The target is an ADP-ribosyl-(dinitrogen reductase) hydrolase from Gammaproteobacteria, possibly just one domain of it. The binder is a 113-residue nanobody, numbered sequentially along its chain.

Target sequence: MLEITDKIREKLKNKHNVSENMVREAFANRQGCFLKDQREKHGTIPPTHWFVSETDNGIKLKVCFIHLDGVFYIKTAYRANLSEQRIYEKYGS

Starting nanobody: DVQLQASGGGSVQAGGSLRLSCVASQNIRIFFFTGWYRQVPGSQRERVALIFGDFIRYAGSVEGRFTISRDNAKNSIYLQMNNLKPEDSAVYYCRAALSGVYWGQGTQVTVSS

Predicted structure:
């Protein structure tokens, strides 16, 4: 189950100009693995994971989420910068 | 790790039907992303159908003709292919994913005029 709360949906739209459908497309188009967020200050329980994928029209999207008991809770999503794309190509493929 | 066994391919005349099956060696329920891809020699593997959560996505070229389904009790993913066309001829692969990605061996589908 993919869960996007109203609060997160508003953040994605207002701050990042990312629709819920773009997030679904990014999950559907994912070619690589999920990567664990290894920054110590942001070590959550359960841990946050991320990936970079493309929307159907080619926008490179970084998606951050928590996975717990079969549910993917979306934390944020935004257009990936070049550094994030290169990291994902190196470690996520 | 996980092994996926695809079956149900074969030869059929245009307009015909086939049903592909994919059985997982582990509980398929743990794989949130499951689907079917196909590949023609010399081309990249393309997505045909995908189930994730409550969502199903089809390639535009097969929408309305193909139906993906999933049976967690049987650890299986299915692709019902109706009104087959010669351009549907390909090796079909099932895929199951969560963090990692697992592929089945291909099953050949050949559609003749």
């Amino acid at each position: 189950m993919l869960e996007i709360t109203d609060k997160i949906r508003e953040k994605l739209k207002n701050k990042h100009n990312v629709s819920e459908n773009m997030v679904r497309e990014a999950f559907a188009n994912r070619q690589g693995c999920f990567l664990k967020d290894q920054r110590e200050k942001h070590g959550t329980i359960p841990p946050t994971h991320w990936f970079v994928s493309e929307t159907d029209n080619g926008i490179k999207l970084k998606v951050c989420f928590i996975h717990l008991d079969g549910v993917f809770y979306i934390k944020t999503a935004y257009r990936a910068n070049l550094s994030e794309q290169r990291i994902y190509e190196k470690y996520g493929s | 790790d996980v092994q996926l066994q695809a079956s149900g391919g074969g030869s059929v005349q245009a307009g015909g039907s086939l049903r592909l099956s994919c059985v997982a060696s582990q509980n398929i329920r743990i794989f949130f992303f499951t689907g079917w891809y196909r590949q023609v020699p010399g081309s990249q593997r393309e997505r045909v159908a995908l189930i994730f959560g409550d969502f199903i996505r089809y390639a535009g070229s097969v929408e309305g003709r193909f139906t993906i389904s999933r049976d967690n009790a049987k650890n299986s993913i299915y692709l019902q292919m109706n009104n087959l066309k010669p351009e549907d001829s390909a090796v079909y692969y099932c895929r199951a994913a969560l963090s990692g990605v697992y592929w089945g061996q291909g099953t050949q589908v050949t559609v003749s005029s």

The target's site includes a helix (N21, R24, E25, F27, A28, N29), the following loop (R30 to F34), strand residues L2 and F72, and D56 in another loop. Every structure and binding effect described here is computed rather than measured. Each round modifies the current lead, initially the starting nanobody, which has no reliable modelled position on the target.

## Round 1

Q: What do F32G in CDR1 and G53L in CDR2 do, where neither original residue has a known contact?

A: Predicted binding is reduced. The binder still cannot be placed reliably, so contacts offer no explanation.

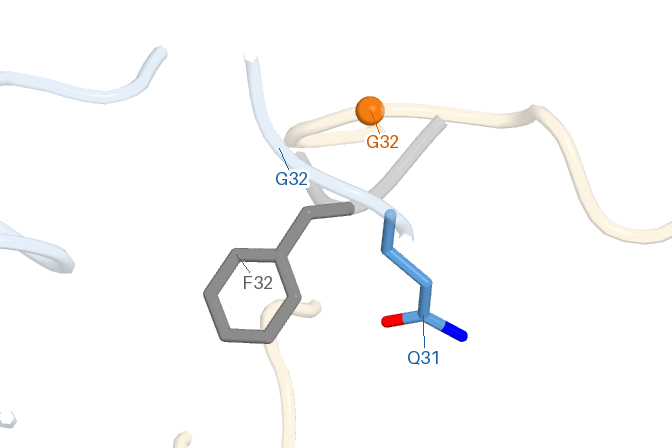
F32G near target Q31 and G32, with the old binder overlaid on the new pose (old side chain gray, new orange, target blue). In every panel, a dashed line is a polar contact in that particular model; the description keeps to bonds found in a majority of the models.

## Round 2

Q: What about F55W in CDR2 and L98S in CDR3, again without known contacts?

A: Predicted binding is improved, and this becomes the current lead. W55 rests against target R24 and A28, while the backbone of S98 hydrogen-bonds to target R30. Either substitution could be what settles the binder into place.

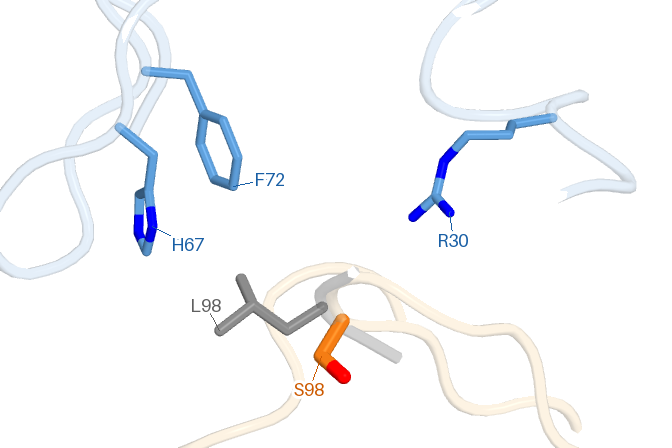
L98S with target R30, H67 and F72.

## Round 3

Q: The backbone of binder S99 hydrogen-bonds to target R30 and to the backbone of target F34. How does S99N fare?

A: Predicted binding is essentially unchanged, so the lead stays. Both bonds persist. N99 gains contact with target F34 and V101 with target R30, but binder F33 loses F34, perhaps an even trade.

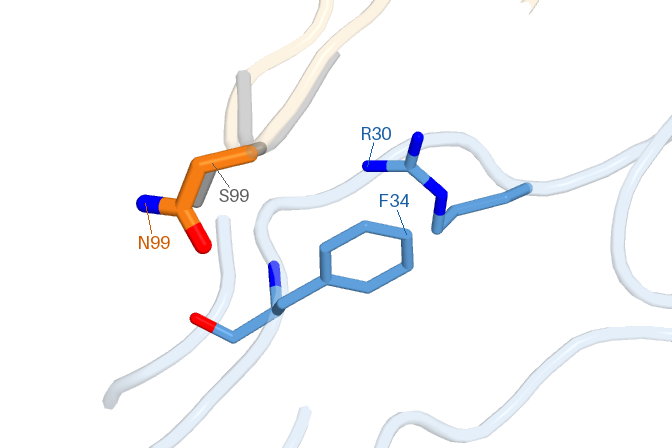
S99N with target R30 and F34.

## Round 4

Q: Binder F33 lies against target F27, F34 and F72, and W55 against target R24 and A28. What follows from F33Y with W55Y?

A: Predicted affinity is much lower, and no dependable pose remains. A hydroxyl may suit the aromatic patch poorly, or the smaller ring at 55 may cover too little helix.

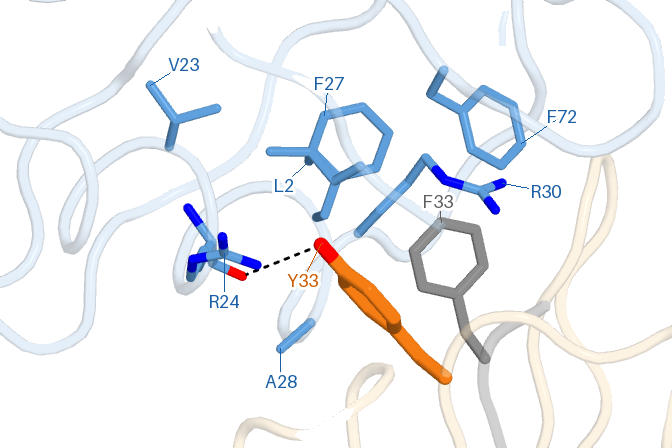
F33Y with target residues including F27, A28 and F72.

## Round 5

Q: What if F33V alone replaces the ring touching those target phenylalanines?

A: This is computed to be strongly favorable and gives a new lead. V33 sits against target A28. Binder R95 gains a hydrogen bond to that residue's backbone as Y37 loses one, F32 reaches target F34, and V101 meets target Q31. Binder F32 leaves target G70, and F52 leaves target F72. The smaller side chain probably lets the binder seat differently.

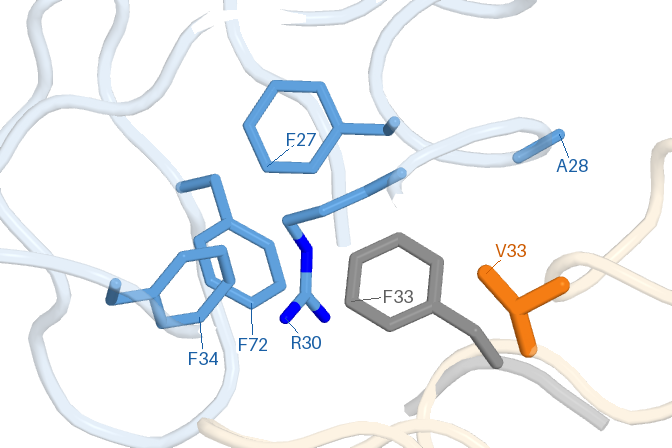
F33V with target F27, A28, F34 and F72.

## Round 6

Q: What does S99I do to the residue whose backbone bonds to target R30 and F34?

A: It is predicted to weaken binding. The bonds remain, I99 touches target F34, and binder R57 gains a salt bridge to target D56, while F52 loses target M1. These contacts do not readily explain the decline.

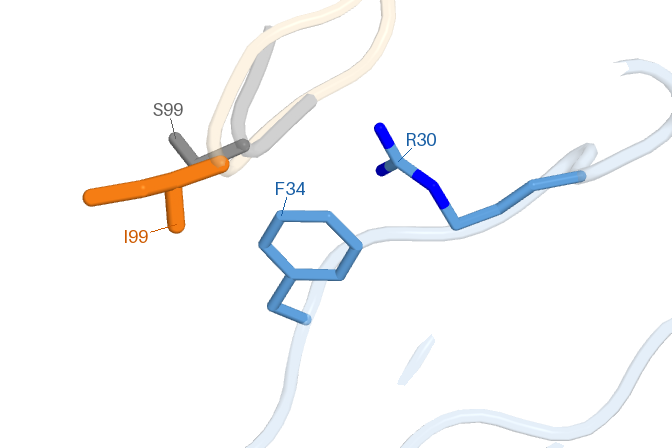
S99I with target R30 and F34.

## Round 7

Q: Binder F32 touches target F34, H67 and F72, and F52 touches target M1 and F27. How do F32H and F52L compare?

A: Predicted binding is about the same, and neither is kept. H32 trades target H67 for a hydrogen bond to R30, while L52 shifts to target L2 and R24. Gains and losses may cancel.

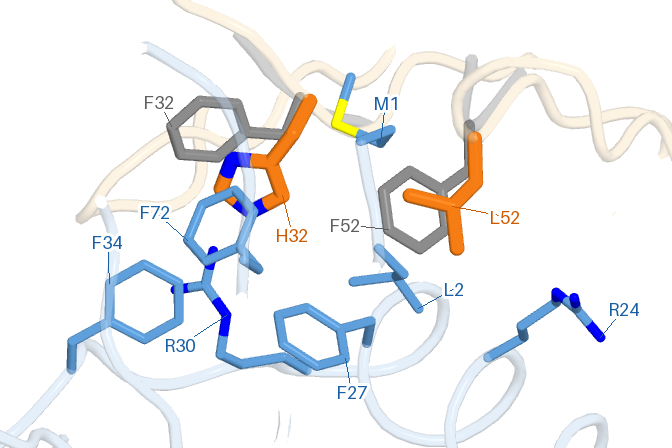
F32H and F52L with target residues including L2, R24, R30 and F34.

## Round 8

Q: With binder F52 on target M1 and F27, and the S98 backbone bonded to target R30, what do F52W and S98Y bring?

A: The pair is computed to be unfavorable. W52 contacts target L2, R24 and F27, and Y98 keeps the backbone bond. Binder W55 gains target N21 and A28, but L50 loses A28, and F32 swaps target H67 for F27. The added bulk may displace neighbors.

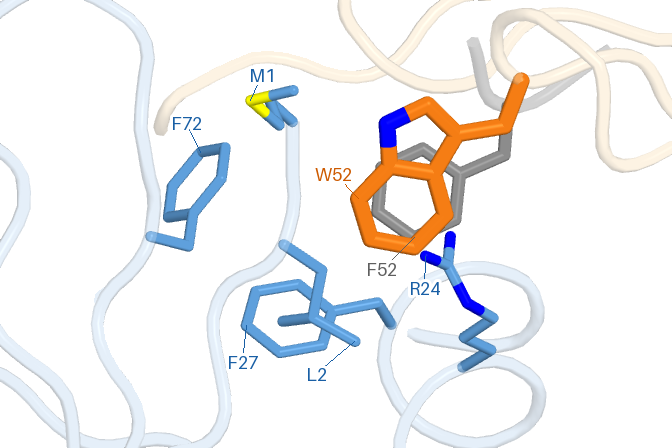
F52W with target M1, L2, R24, F27 and F72.

## Round 9

Q: How does S99V affect the backbone link to target R30 and F34?

A: Predicted affinity is lower. V99 keeps the bond to R30 and touches F34, but the backbone pairing with F34 disappears. Valine and isoleucine both branch next to the backbone, a shape that may fit poorly here.

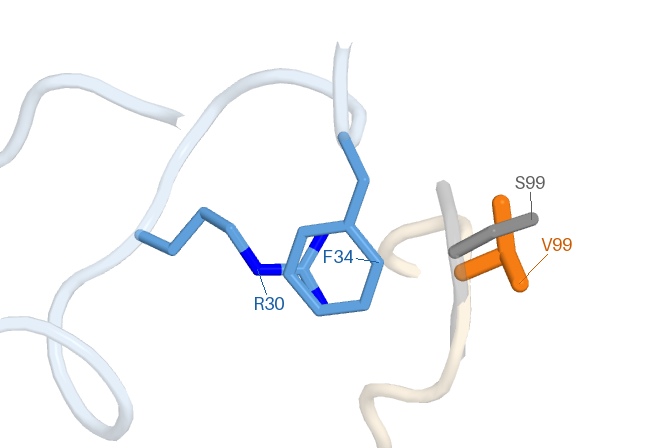
S99V with target R30 and F34.

## Round 10

Q: Binder F32 contacts target F34, H67 and F72, while G100 only grazes target R30 and C33. What comes of F32H with G100R?

A: The pair is predicted to strengthen binding and is carried forward. H32 hydrogen-bonds to target R30 and retains F34 and F72. Binder S99 gains target F34, and F52 loses target M1. R100 remains peripheral, and F32H brought no net gain alongside F52L, so the credit is uncertain.

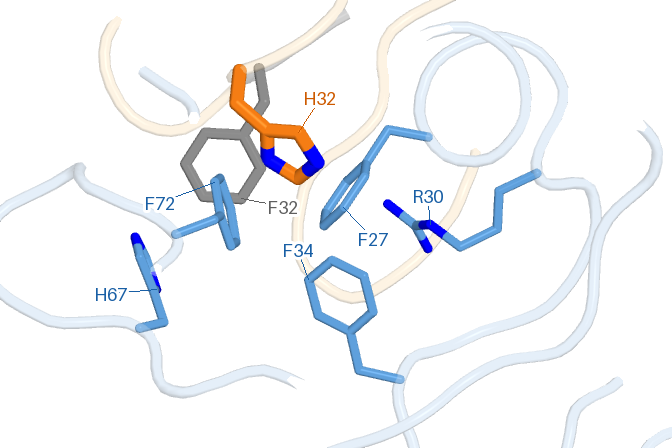
F32H with target F27, R30, F34, H67 and F72.

## Round 11

Q: In CDR3, R95 hydrogen-bonds to the backbone of target A28 and R30, and R100 skims target R30 and C33. What happens with R95F and R100K?

A: Predicted binding is sharply reduced, with no trustworthy pose. Phenylalanine cannot donate arginine's hydrogen bonds, a likelier cause than the conservative change at 100.

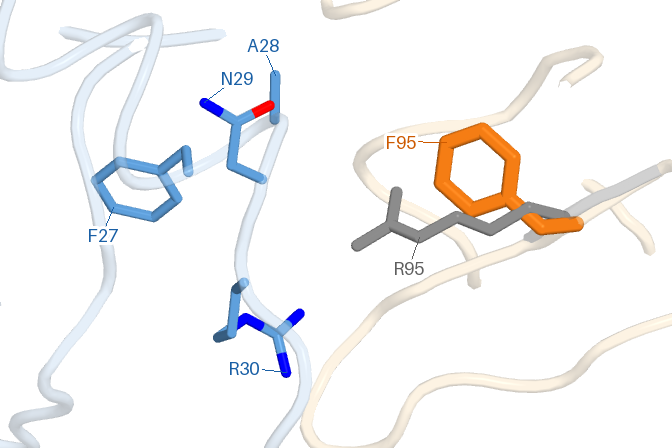
R95F overlaid on the earlier pose, with target F27, A28, N29 and R30.

## Round 12

Q: Binder H32 bonds to target R30 and touches F34 and F72, while R95 holds the target backbone. What is the effect of H32I with R95G?

A: Predicted affinity is far lower. I32 keeps the aromatic contacts without the hydrogen bond, and G95 makes no lasting contact. Losing these polar links probably matters, though their shares cannot be separated.

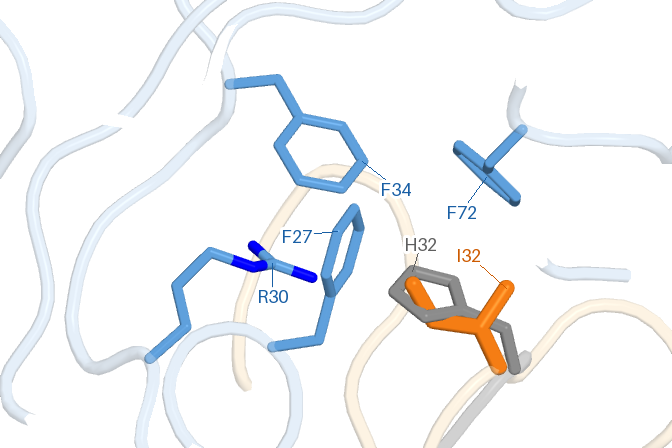
H32I with target F27, R30, F34 and F72.

## Round 13

Q: Binder W55 covers target R24 and E25, and R95 bonds to the backbone of target A28 and R30. How do W55N and R95H perform?

A: They are computed to be highly unfavorable, leaving the binder's position uncertain. Asparagine offers little packing surface, and histidine may be too short to stand in for arginine.

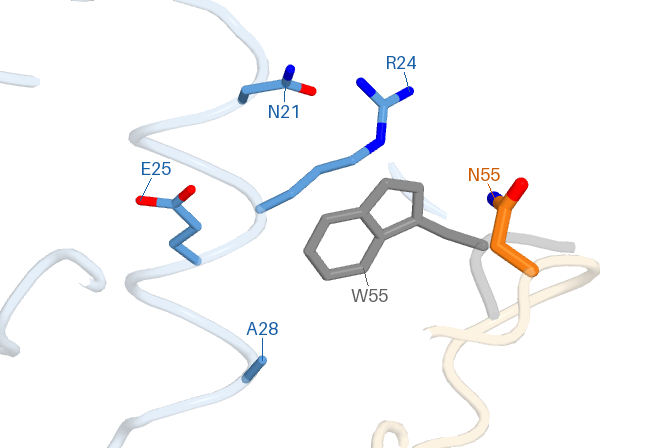
W55N overlaid on the earlier pose, with target N21, R24, E25 and A28.

## Round 14

Q: Binder S99 bonds to target R30 and F34 and leans on F34, while R100 brushes target R30 and C33. What do S99T and R100E do?

A: Predicted binding is reduced, although the contacts stay the same. Threonine branches like valine and isoleucine, which could be responsible, as could the charge reversal.

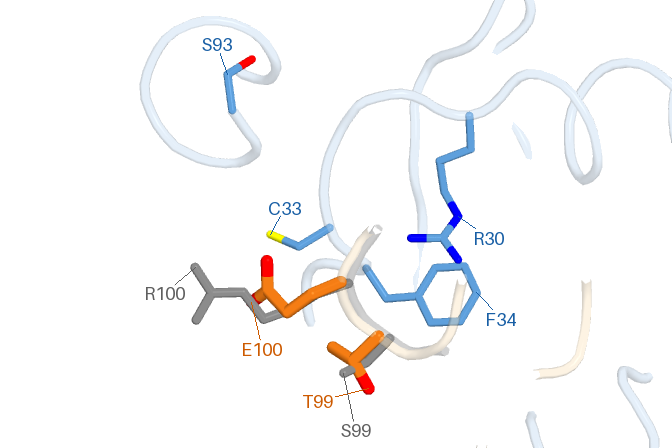
S99T and R100E with target R30, C33, F34 and S93.

## Round 15

Q: Binder L50 in CDR2 scarcely reaches target A28, whose backbone R95 bonds along with that of R30. What about L50S with R95L?

A: The pair is predicted to weaken binding greatly, and no reliable pose emerges. Every replacement of R95 has accompanied a large decline, implicating it, though none was made alone.

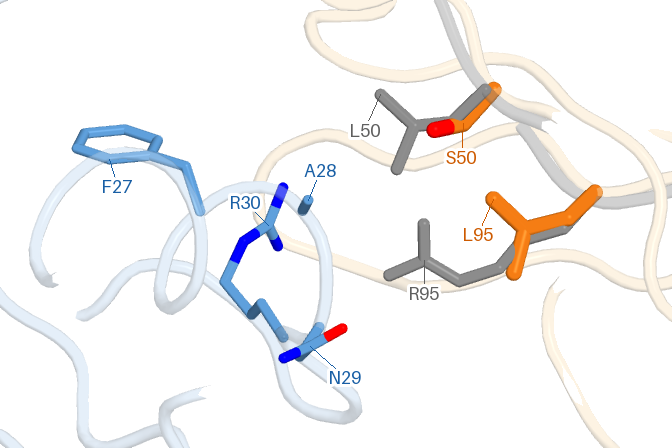
R95L and L50S overlaid on the earlier pose, with target F27, A28, N29 and R30.

## Round 16

Q: Binder H32 contacts target R30, F34 and F72; L50 grazes target A28; F52 touches target L2 and F27; and S99 engages target R30 and F34. What results from H32V, L50V, F52L and S99N together?

A: Predicted affinity is higher, and all four enter the lead. V32 lies on target F27 and F72, V50 meets target A28, L52 adds target R24, and N99 preserves serine's contacts. Binder V33 gains target F27, while W55 and R57 both hydrogen-bond to target N21. Smaller nonpolar side chains may allow a closer fit to the helix, but no single substitution can be credited.

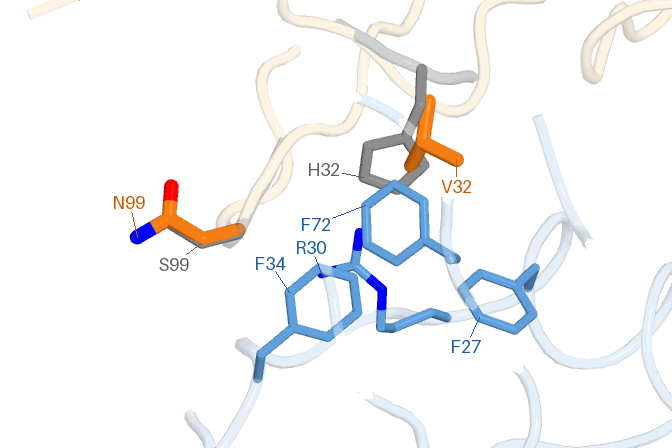
S99N and H32V with target F27, R30, F34 and F72.

## Round 17

Q: Binder R57 in CDR2 bonds to target N21, and V101 in CDR3 touches target Q31. How do R57Y and V101I fare?

A: Predicted binding is greatly reduced. Y57 has no stable contact, W55 loses target N21 and E25, and V50 loses target A28. New contacts form between I101 and target R30, binder Y37 and R47 and target A28, and N99 and the target F34 backbone. These apparently cannot offset CDR2's looser hold.

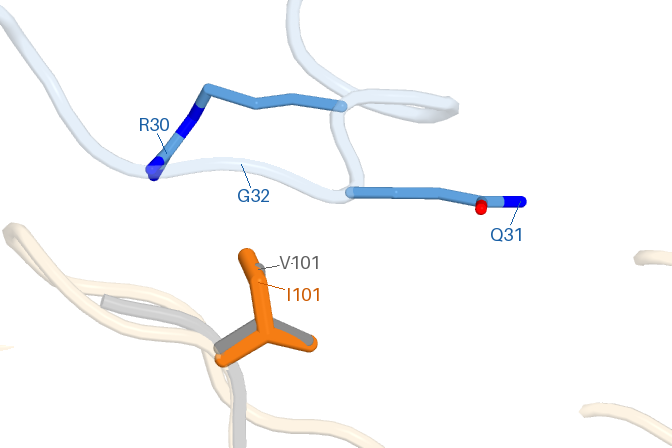
V101I with target R30, Q31 and G32.

## Round 18

Q: With binder R57 bonded to target N21 and the S98 backbone to target R30, what do R57F and S98R do?

A: Predicted affinity is much lower, and the binder cannot be placed with confidence. Phenylalanine cannot make the bond to N21, and arginine at 98 may crowd or repel target R30.

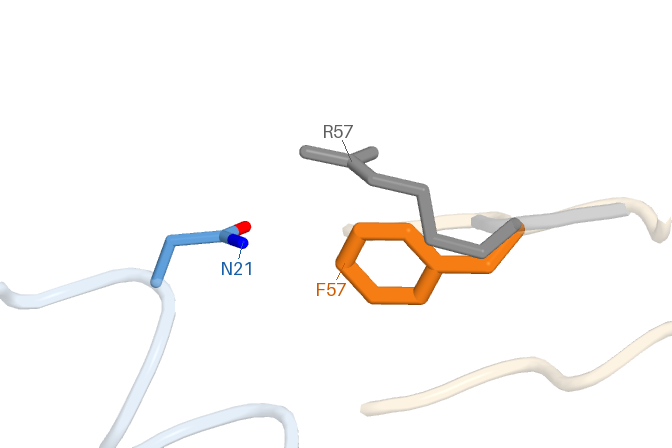
R57F overlaid on the earlier pose, with target N21.

## The resulting design

The best design comes from round 16, with a confidently modelled interface and far better predicted binding than the start. It carries F32V, F33V, L50V, F52L, F55W, L98S, S99N and G100R.

Final nanobody: DVQLQASGGGSVQAGGSLRLSCVASQNIRIFVVTGWYRQVPGSQRERVAVILGDWIRYAGSVEGRFTISRDNAKNSIYLQMNNLKPEDSAVYYCRAASNRVYWGQGTQVTVSS

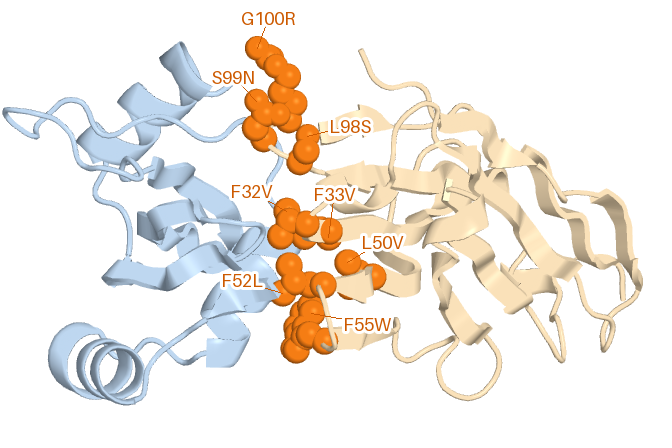
The final complex, with the target pale blue, the binder pale orange and side chains that differ from the start as orange spheres.

## What the target wants

The predictions favor compact nonpolar side chains at binder positions 32, 33, 50 and 52, covering target L2, F27, A28 and F72. Valine at 33 has the clearest support, since its large predicted gain came alone.

Around that patch, they favor R95 bonding to the backbone of target A28 and R30, W55 lying over target R24 and E25, and W55 and R57 bonding to target N21. Framework R47 adds a hydrogen bond to target N29 and a salt bridge to D56. Along the target loop, serine at 98 and serine or asparagine at 99 bond through their backbones, while V101 rests on target Q31.

The predictions disfavor aromatic rings at 33 and valine, isoleucine or probably threonine at 99. They also argue against replacing W55, R57 or R95, or enlarging S98, though that evidence comes entirely from paired substitutions.